The target is a sporulation initiation factor Spo0A C-terminal domain-containing protein.

Target sequence, possibly a single domain: MSMMSIYQKIAEAHGVSAEEVKKDMQAAIDHAYKSKHKSGIEKAYLNSVPRKGEIPTPEEFIVYAVRQMKKDS

Starting nanobody, numbered sequentially along the chain: QVQLVESGGGLVQAGGSLRLSCAASGFSSYIARMHWYRQAPGKEREWVAAIRLGDGSTHYADSVKGRFTISRDNAKNTVYLQMNSLKPEDTAVYYCNVFALELGRGFGHYWGQGTQVTVSS

Predicted complex (target, then binder):
């Protein structure tokens, strides 16, 4: 499933644009990386997300998250 | 997980005001957007207002524009709905809903249990 398709499905469920969904996802990711009160498990998860910059894009984050869900099988 | 507690509902006369609160808590979950919805008896749930926690932008259903204001406490994961000039048609159970990132599971939606608002004529 493409990233645009993911954004569009979420956007339809909430009556907002795909661009708004992308901004919201980035804001939540930013919050997670900037939080001062992360557990060791949370830190390990966040440190494992591949990314070019200091904080992953929604695309980078979701690719990793989907791979982790498949490994849990 | 994300836990939501609504409060501030009650009985009020038409023309009056109420302020609803939605407090969010939970570990490993990071909130991006909060919504208020409402459901009157025998009707479908309808969207009322939204606030984005990233930039603070707000959005309203046409039926409440100019009367309701959504806002947030910048120090807390708490969102408010100030309801002014209330009408009997505003009578409903008001629900808080969040869009949040849950580490290990991805993005998801969470609902509170609701708070009753009754507007008498």
């Amino acid at each position: 499933m493409s990233m645009m398709s993911i954004y569009q499905k979420i956007a339809e469920a909430h009556g907002v644009s795909a661009e708004e969904v992308k901004k919201d996802m980035q804001a939540a990711i930013d919050h997670a990386y900037k939080s001062k009160h992360k557990s060791g498990i949370e830190k390990a998860y966040l440190n494992s997300v591949p990314r070019k910059g200091e904080i992953p894009t929604p695309e980078e984050f979701i690719v990793y998250a989907v791979r982790q869900m498949k490994k849990d099988s | 997980q994300v836990q939501l507690v609504e409060s501030g509902g009650g009985l009020v006369q038409a023309g009056g005001s109420l302020r609803l609160s939605c407090a969010a808590s939970g570990f490993s979950s990071y909130i991006a957007r909060m919504h208020w919805y409402r459901q009157a008896p025998g009707k479908e749930r309808e969207w009322v207002a939204a606030i984005r926690l990233g930039d603070g932008s707000t959005h309203y259903a046409d039926s409440v524009k100019g009367r309701f204001t959504i806002s947030r406490d910048n120090a807390k994961n708490t969102v408010y709905l100030q309801m002014n000039s209330l009408k009997p048609e505003d009578t409903a159970v008001y629900y808080c809903n969040v869009f949040a990132l849950e580490l290990g599971r991805g993005f998801g939606h969470y609902w509170g249990q609701g708070t009753q608002v009754t507007v008498s004529s």

All structures and effects on binding are computed estimates that no experiment has tested.

## Variant 1

Q: What does Phe107Val do in the nanobody's CDR3?

A: Predicted affinity falls sharply, so the starting nanobody remains the working design. Phe107 rests against target Met25, Ile29 and Ile62. Valine is probably too small to cover this hydrophobic patch, and the variant has no reliable pose.

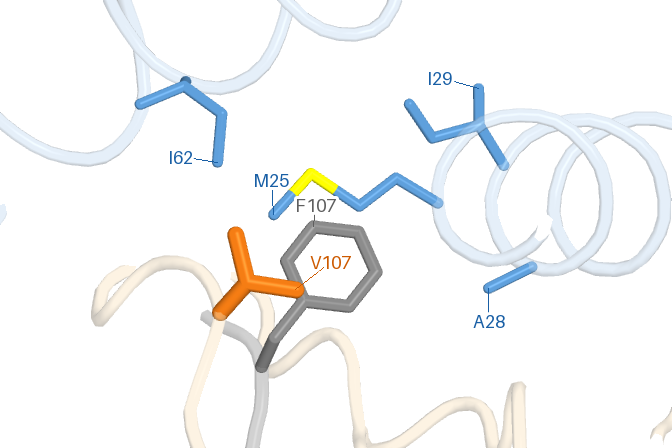
Phe107Val beside target Met25, Ala28, Ile29 and Ile62, with the old side chain gray, the new one orange and target residues blue. These views use one predicted model apiece and draw its polar contacts as dashes; the description keeps to bonds found in a majority of the models.

## Variant 2

Q: How does Leu103Ile fare in CDR3?

A: Predicted affinity is essentially unchanged, and the swap is not kept. Isoleucine still meets target Tyr45 and Leu46 but loses Glu42 and Phe61. Nanobody Ser28 loses its backbone hydrogen bond to target Glu42, while nanobody Asn97 gains a hydrogen bond to target His14, perhaps compensating.

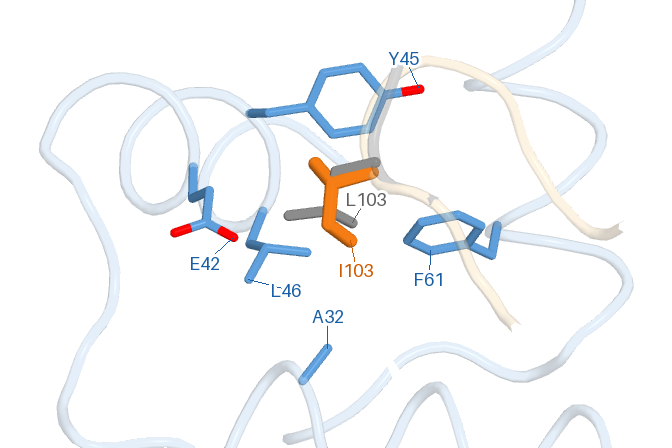
Leu103Ile with target Glu42, Tyr45, Leu46 and Phe61.

## Variant 3

Q: What follows from Arg105Gly in CDR3?

A: The swap is computed to be unfavorable and is dropped. Arg105 only grazes target Met69, which hardly explains why the pose becomes uncertain. Glycine may make the loop too flexible.

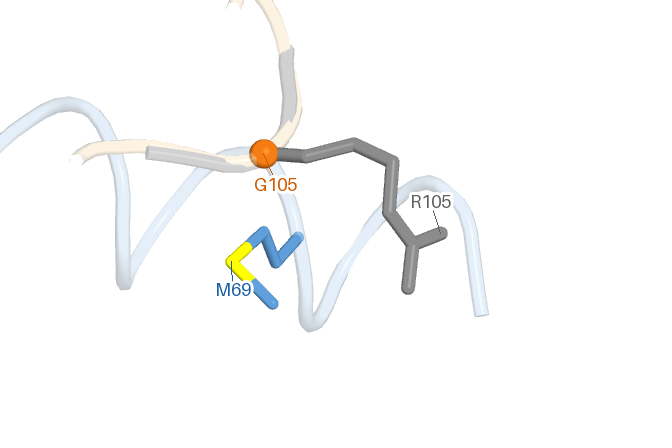
Arg105Gly near target Met69.

## Variant 4

Q: What happens with Gly54Leu in CDR2 plus Glu102Val, Leu103Val and Gly104Met in CDR3?

A: The modelled interface improves, and this becomes the working design. Where the glycines offered only glancing contact, Leu54 now lies against target Ala27, and Met104 against target Ile41 and Tyr45. Val103 keeps target Tyr45 and Leu46 but gives up Glu42 and Phe61, while position 102 has no lasting contact before or after.

Nanobody Arg52 also ends its close approach to the like-charged target Lys23. Added hydrophobic burial and less repulsion could both help, but no single swap can be credited.

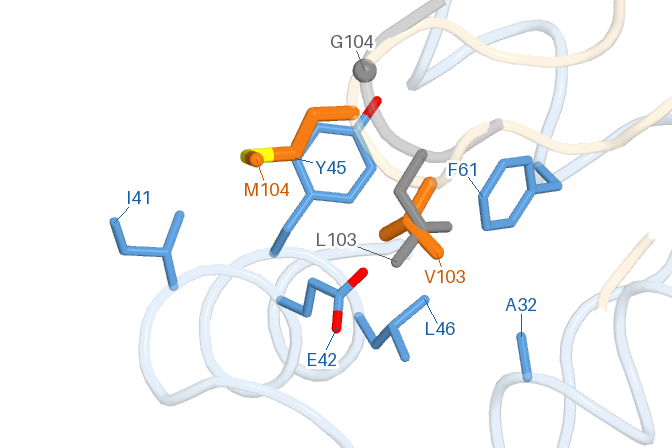
Leu103Val and Gly104Met with target Ile41, Glu42, Tyr45, Leu46 and Phe61.

## Variant 5

Q: What is the effect of Phe107Leu in CDR3?

A: The modelled interface deteriorates badly, and Phe107 stays. Its ring now covers target Met25, Ala28, Ile29 and Ile62, whereas leucine yields no dependable pose. Together with the valine result, this suggests that the site needs a broad ring as well as hydrophobicity.

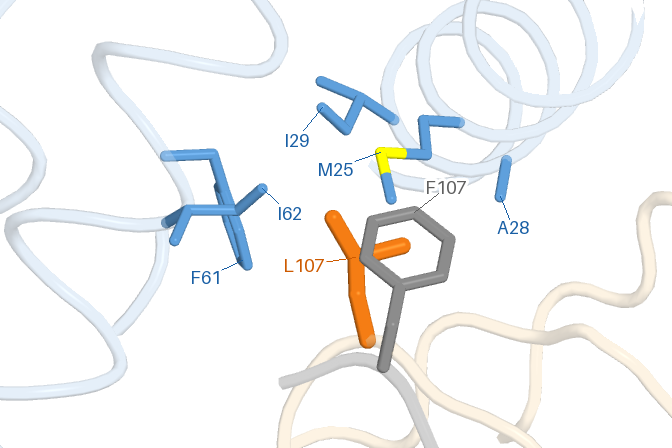
Phe107Leu with target Met25, Ala28, Ile29 and Ile62.

## Variant 6

Q: How do Ser29Glu and Tyr30Trp in CDR1 fare with Gly106Arg and Phe107Tyr in CDR3?

A: The set is computed to be strongly unfavorable and is discarded. Ser29 has no regular partner and Gly106 only brushes target Ala65, but Tyr30 leans on target His31, Ala32 and Ser35. Tryptophan might crowd that helix, or Tyr107 might bury a hydroxyl in the hydrophobic patch. Without a trustworthy pose, the cause stays open.

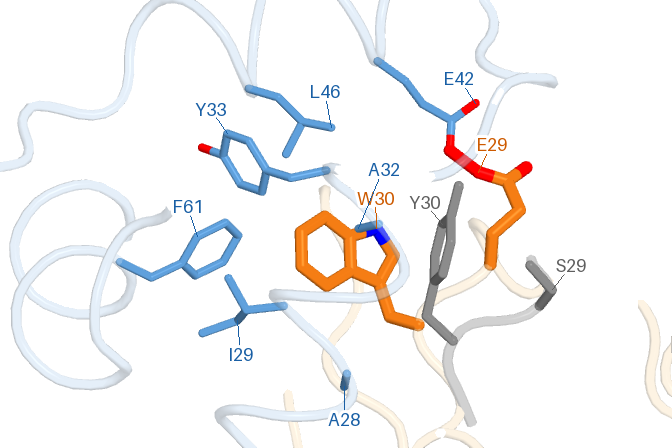
Tyr30Trp and Ser29Glu with target Ala28, Ala32, Tyr33 and Glu42.

## Variant 7

Q: What comes of Ser57Tyr in CDR2 with Met104Arg in CDR3?

A: Predicted affinity falls steeply, and neither swap is kept. Ser57 makes no consistent contact, while Met104 nestles against target Ile41 and Tyr45. A charge may suit that nonpolar surface poorly, though the pose is unresolved and the tyrosine could contribute.

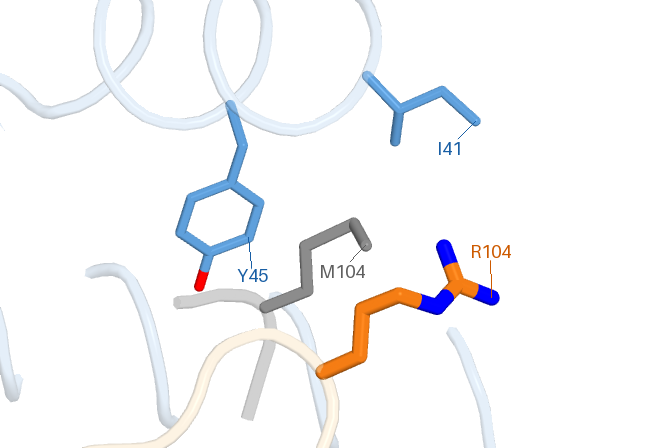
Met104Arg laid onto the earlier design's pose, beside target Ile41 and Tyr45.

## Variant 8

Q: What do Tyr30Phe, Ala32Glu and Arg33Ser in CDR1 do alongside Arg105Glu in CDR3?

A: The modelled interface deteriorates severely, so the working design stands. Nanobody Ala32 and Arg33 both touch target Asp24, the arginine through a salt bridge. Removing that positive charge and adding an acid next door plausibly causes repulsion. The variant cannot be placed reliably, and the lost Tyr30 hydroxyl and reversed charge at 105 may also matter.

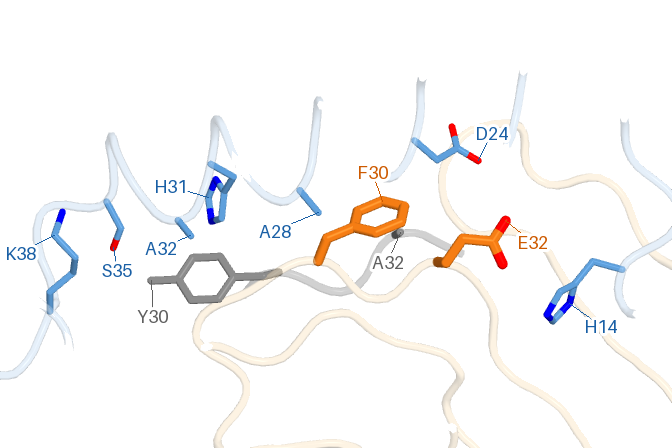
Tyr30Phe and Ala32Glu with target Asp24, His31, Ala32 and Ser35.

## Variant 9

Q: What about Ser29Arg in CDR1 with Leu101His in CDR3?

A: This pair is computed to be highly unfavorable and is set aside. Ser29 has no settled contact, but Leu101 sits among target Ala28, Ile29 and Phe61. A polar histidine in that greasy site is the likelier reason the pose becomes doubtful, although neither swap is tested alone.

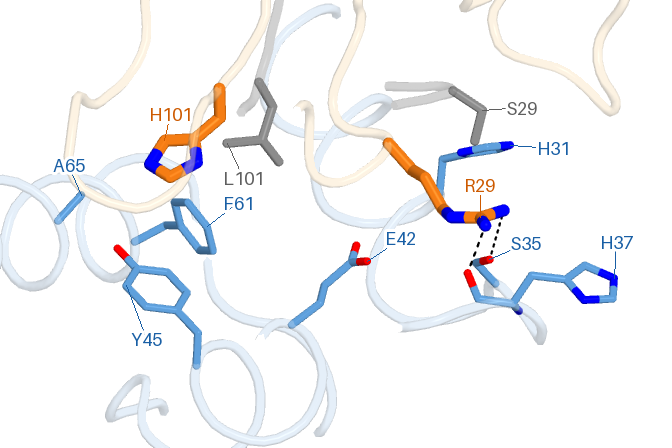
Leu101His and Ser29Arg with target His31, Glu42, Tyr45 and Phe61.

## Variant 10

Q: How does the nanobody respond to Leu53Tyr in CDR2 and Asn97His in CDR3?

A: Predicted affinity rises, and both swaps enter the working design. Leu53 had no stable partner, whereas Tyr53 reaches target His31. Position 97 only skims target His14 either way. Nanobody Arg33 gains a salt bridge to target Glu20, while nanobody His109 loses its hold on target His14. The new ring contact and charge pair may outweigh that loss.

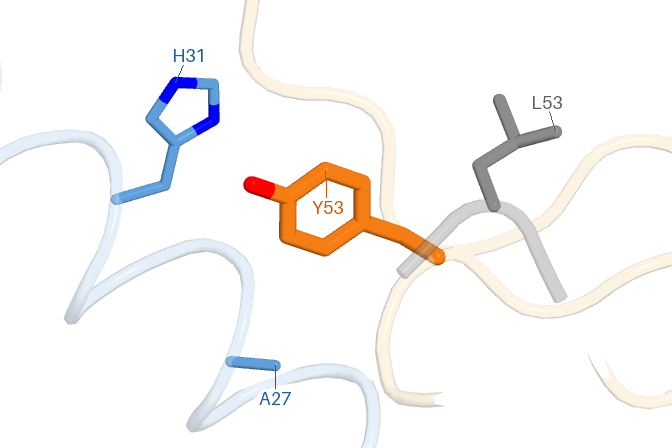
Leu53Tyr with target Ala27 and His31.

## Variant 11

Q: What results from Tyr30Asn and His35Gln in CDR1, Leu54Tyr in CDR2 and Val103Phe in CDR3?

A: Predicted affinity falls a long way, and the set is rejected. Tyr30 spanned target Ala28, His31, Ala32 and Ser35, but asparagine touches only Ala32. Phe103 trades target Leu46 for Ile41, which nanobody Met104 no longer reaches. Gln35 adds a hydrogen bond to target His14, and Tyr54 retains target Ala27. Lost packing around positions 30 and 104 may cost more than the new bond supplies.

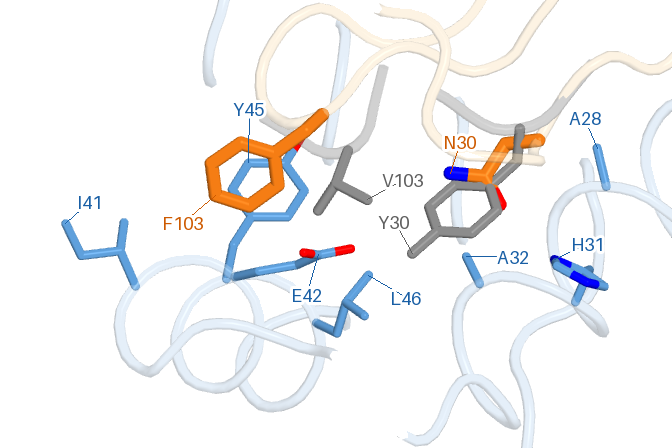
Tyr30Asn and Val103Phe with target His31, Ala32, Ile41, Tyr45 and Leu46.

## Variant 12

Q: Where do Arg52His in CDR2 and Leu101Phe in CDR3 lead?

A: The modelled interface deteriorates greatly, and both are dropped. Arg52 forms salt bridges with target Glu20 and Asp24, which a shorter, mostly neutral histidine is unlikely to replace. Phenylalanine may also overfill the leucine's site at target Ala28, Ile29 and Phe61. No credible pose emerges to separate these explanations.

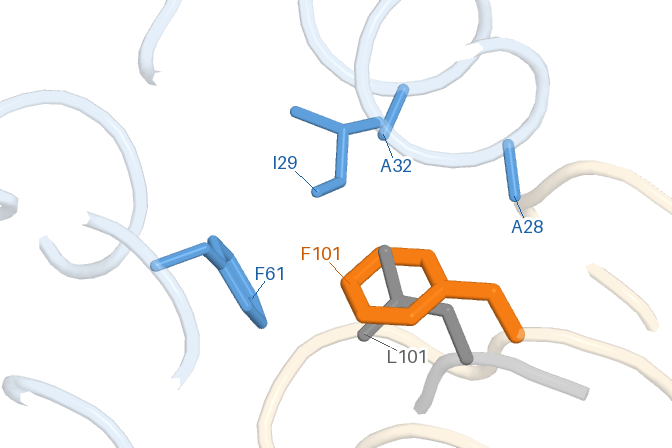
Leu101Phe with target Ala28, Ile29 and Phe61.

## Variant 13

Q: What does Ser29Leu do in CDR1?

A: The swap is computed to be favorable and joins the working design. Neither serine nor leucine holds a steady contact with the target. However, nanobody Phe27 now meets target Ser39, and nanobody Ser28 and Tyr30 gain hydrogen bonds to target Glu42. The benefit appears indirect, perhaps through a better loop shape.

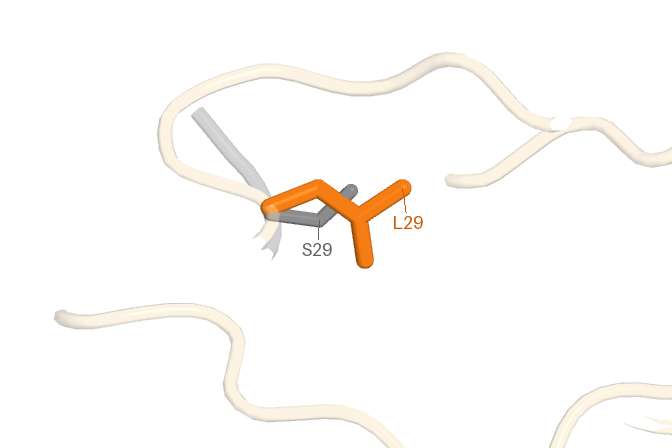
Ser29Leu, with no target residue close enough to draw.

## Variant 14

Q: How do Ser28Glu, Tyr30Ile and Ala32His in CDR1 fare with Met104His in CDR3?

A: Predicted affinity falls heavily, and none is retained. The swaps remove both hydroxyls that bond to target Glu42 and put an acid near it. The histidines also replace nonpolar side chains at target Asp24 and at Ile41 and Tyr45. Any of these changes could account for the uncertain pose.

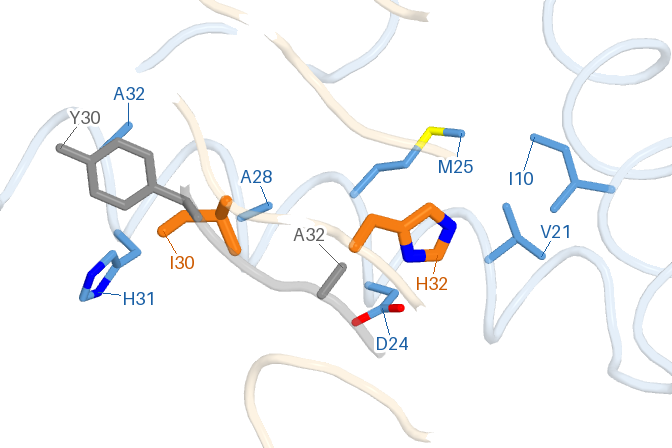
Tyr30Ile and Ala32His with target Asp24, Ala28, His31 and Ala32.

## Variant 15

Q: What happens with Tyr30Asn and Arg33Tyr in CDR1, Leu54Lys in CDR2 and Phe107Glu in CDR3?

A: The combination is computed to be very unfavorable and is abandoned, with no convincing pose. It removes the Tyr30 ring and the arginine that pairs with target Glu20 and Asp24. It also puts charges where nonpolar residues met target Ala27 and the patch at Met25, Ala28 and Ile29. Burying glutamate there would probably be costly.

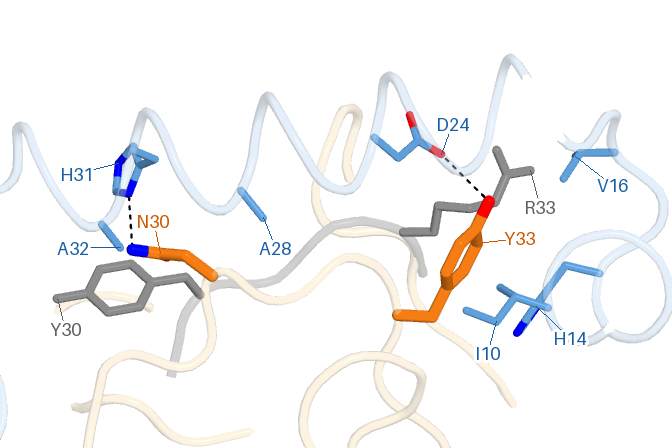
Tyr30Asn and Arg33Tyr with target Asp24, His31 and Ala32.

## Variant 16

Q: What follows from Phe27Tyr and Arg33Leu in CDR1, Arg52Ser in CDR2 and Leu101Ile in CDR3?

A: The modelled interface deteriorates drastically, leaving the working design unchanged. Both arginines that bridge to target Glu20 and Asp24 are gone, a plausible reason the pose cannot be pinned down. The added hydroxyl near target Ser39 and the altered branching near target Ala28, Ile29 and Phe61 cannot be judged separately.

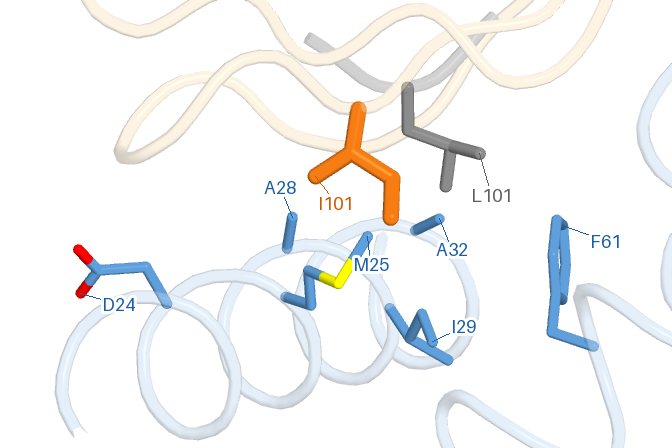
Leu101Ile with target Ala28, Ile29 and Phe61.

## What the predictions favor

The best design overall comes from variant 13: QVQLVESGGGLVQAGGSLRLSCAASGFSLYIARMHWYRQAPGKEREWVAAIRYLDGSTHYADSVKGRFTISRDNAKNTVYLQMNSLKPEDTAVYYCHVFALVVMRGFGHYWGQGTQVTVSS

It carries Ser29Leu, Leu53Tyr, Gly54Leu, Asn97His, Glu102Val, Leu103Val and Gly104Met. Its interface is modelled with confidence, and its predicted affinity is far above that of the starting nanobody.

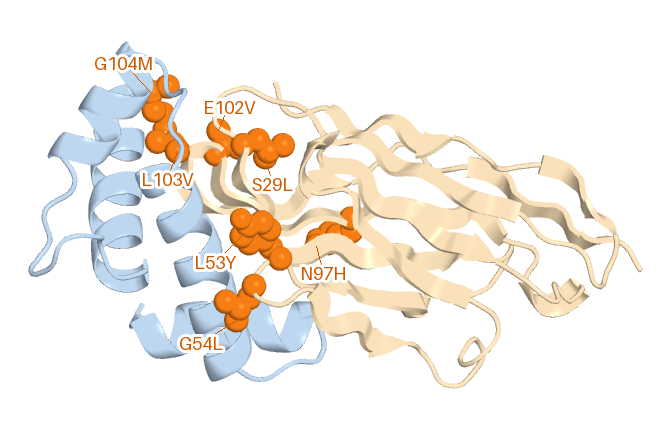
The final complex, with the target pale blue, the nanobody pale orange and side chains that differ from the start as orange spheres.

The predictions favor a hydrophobic CDR3 against the target's helices. Phe107 on target Met25, Ala28 and Ile29 has the clearest support. Around it, Phe99 covers target Ile10 and Met25, Leu101 reaches target Ile29 and Phe61, and Val103 and Met104 flank target Tyr45.

Polar contacts border this core. Nanobody Arg33 and Arg52 pair with target Glu20 and Asp24, the hydroxyls of nanobody Ser28 and Tyr30 bond to target Glu42, and nanobody His109 bonds to target His14. Both nanobody Tyr30 and Tyr53 lay rings against target His31, while nanobody Leu54 covers target Ala27. Leucine at nanobody position 29 seems to help indirectly.

Single swaps argue against a smaller aliphatic residue at 107 or glycine at 105. Combined swaps suggest, less firmly, avoiding the loss of Tyr30, Arg33 or Arg52, acids facing target Asp24 or Glu42, and polar or charged side chains at nanobody positions 101, 104 and 107.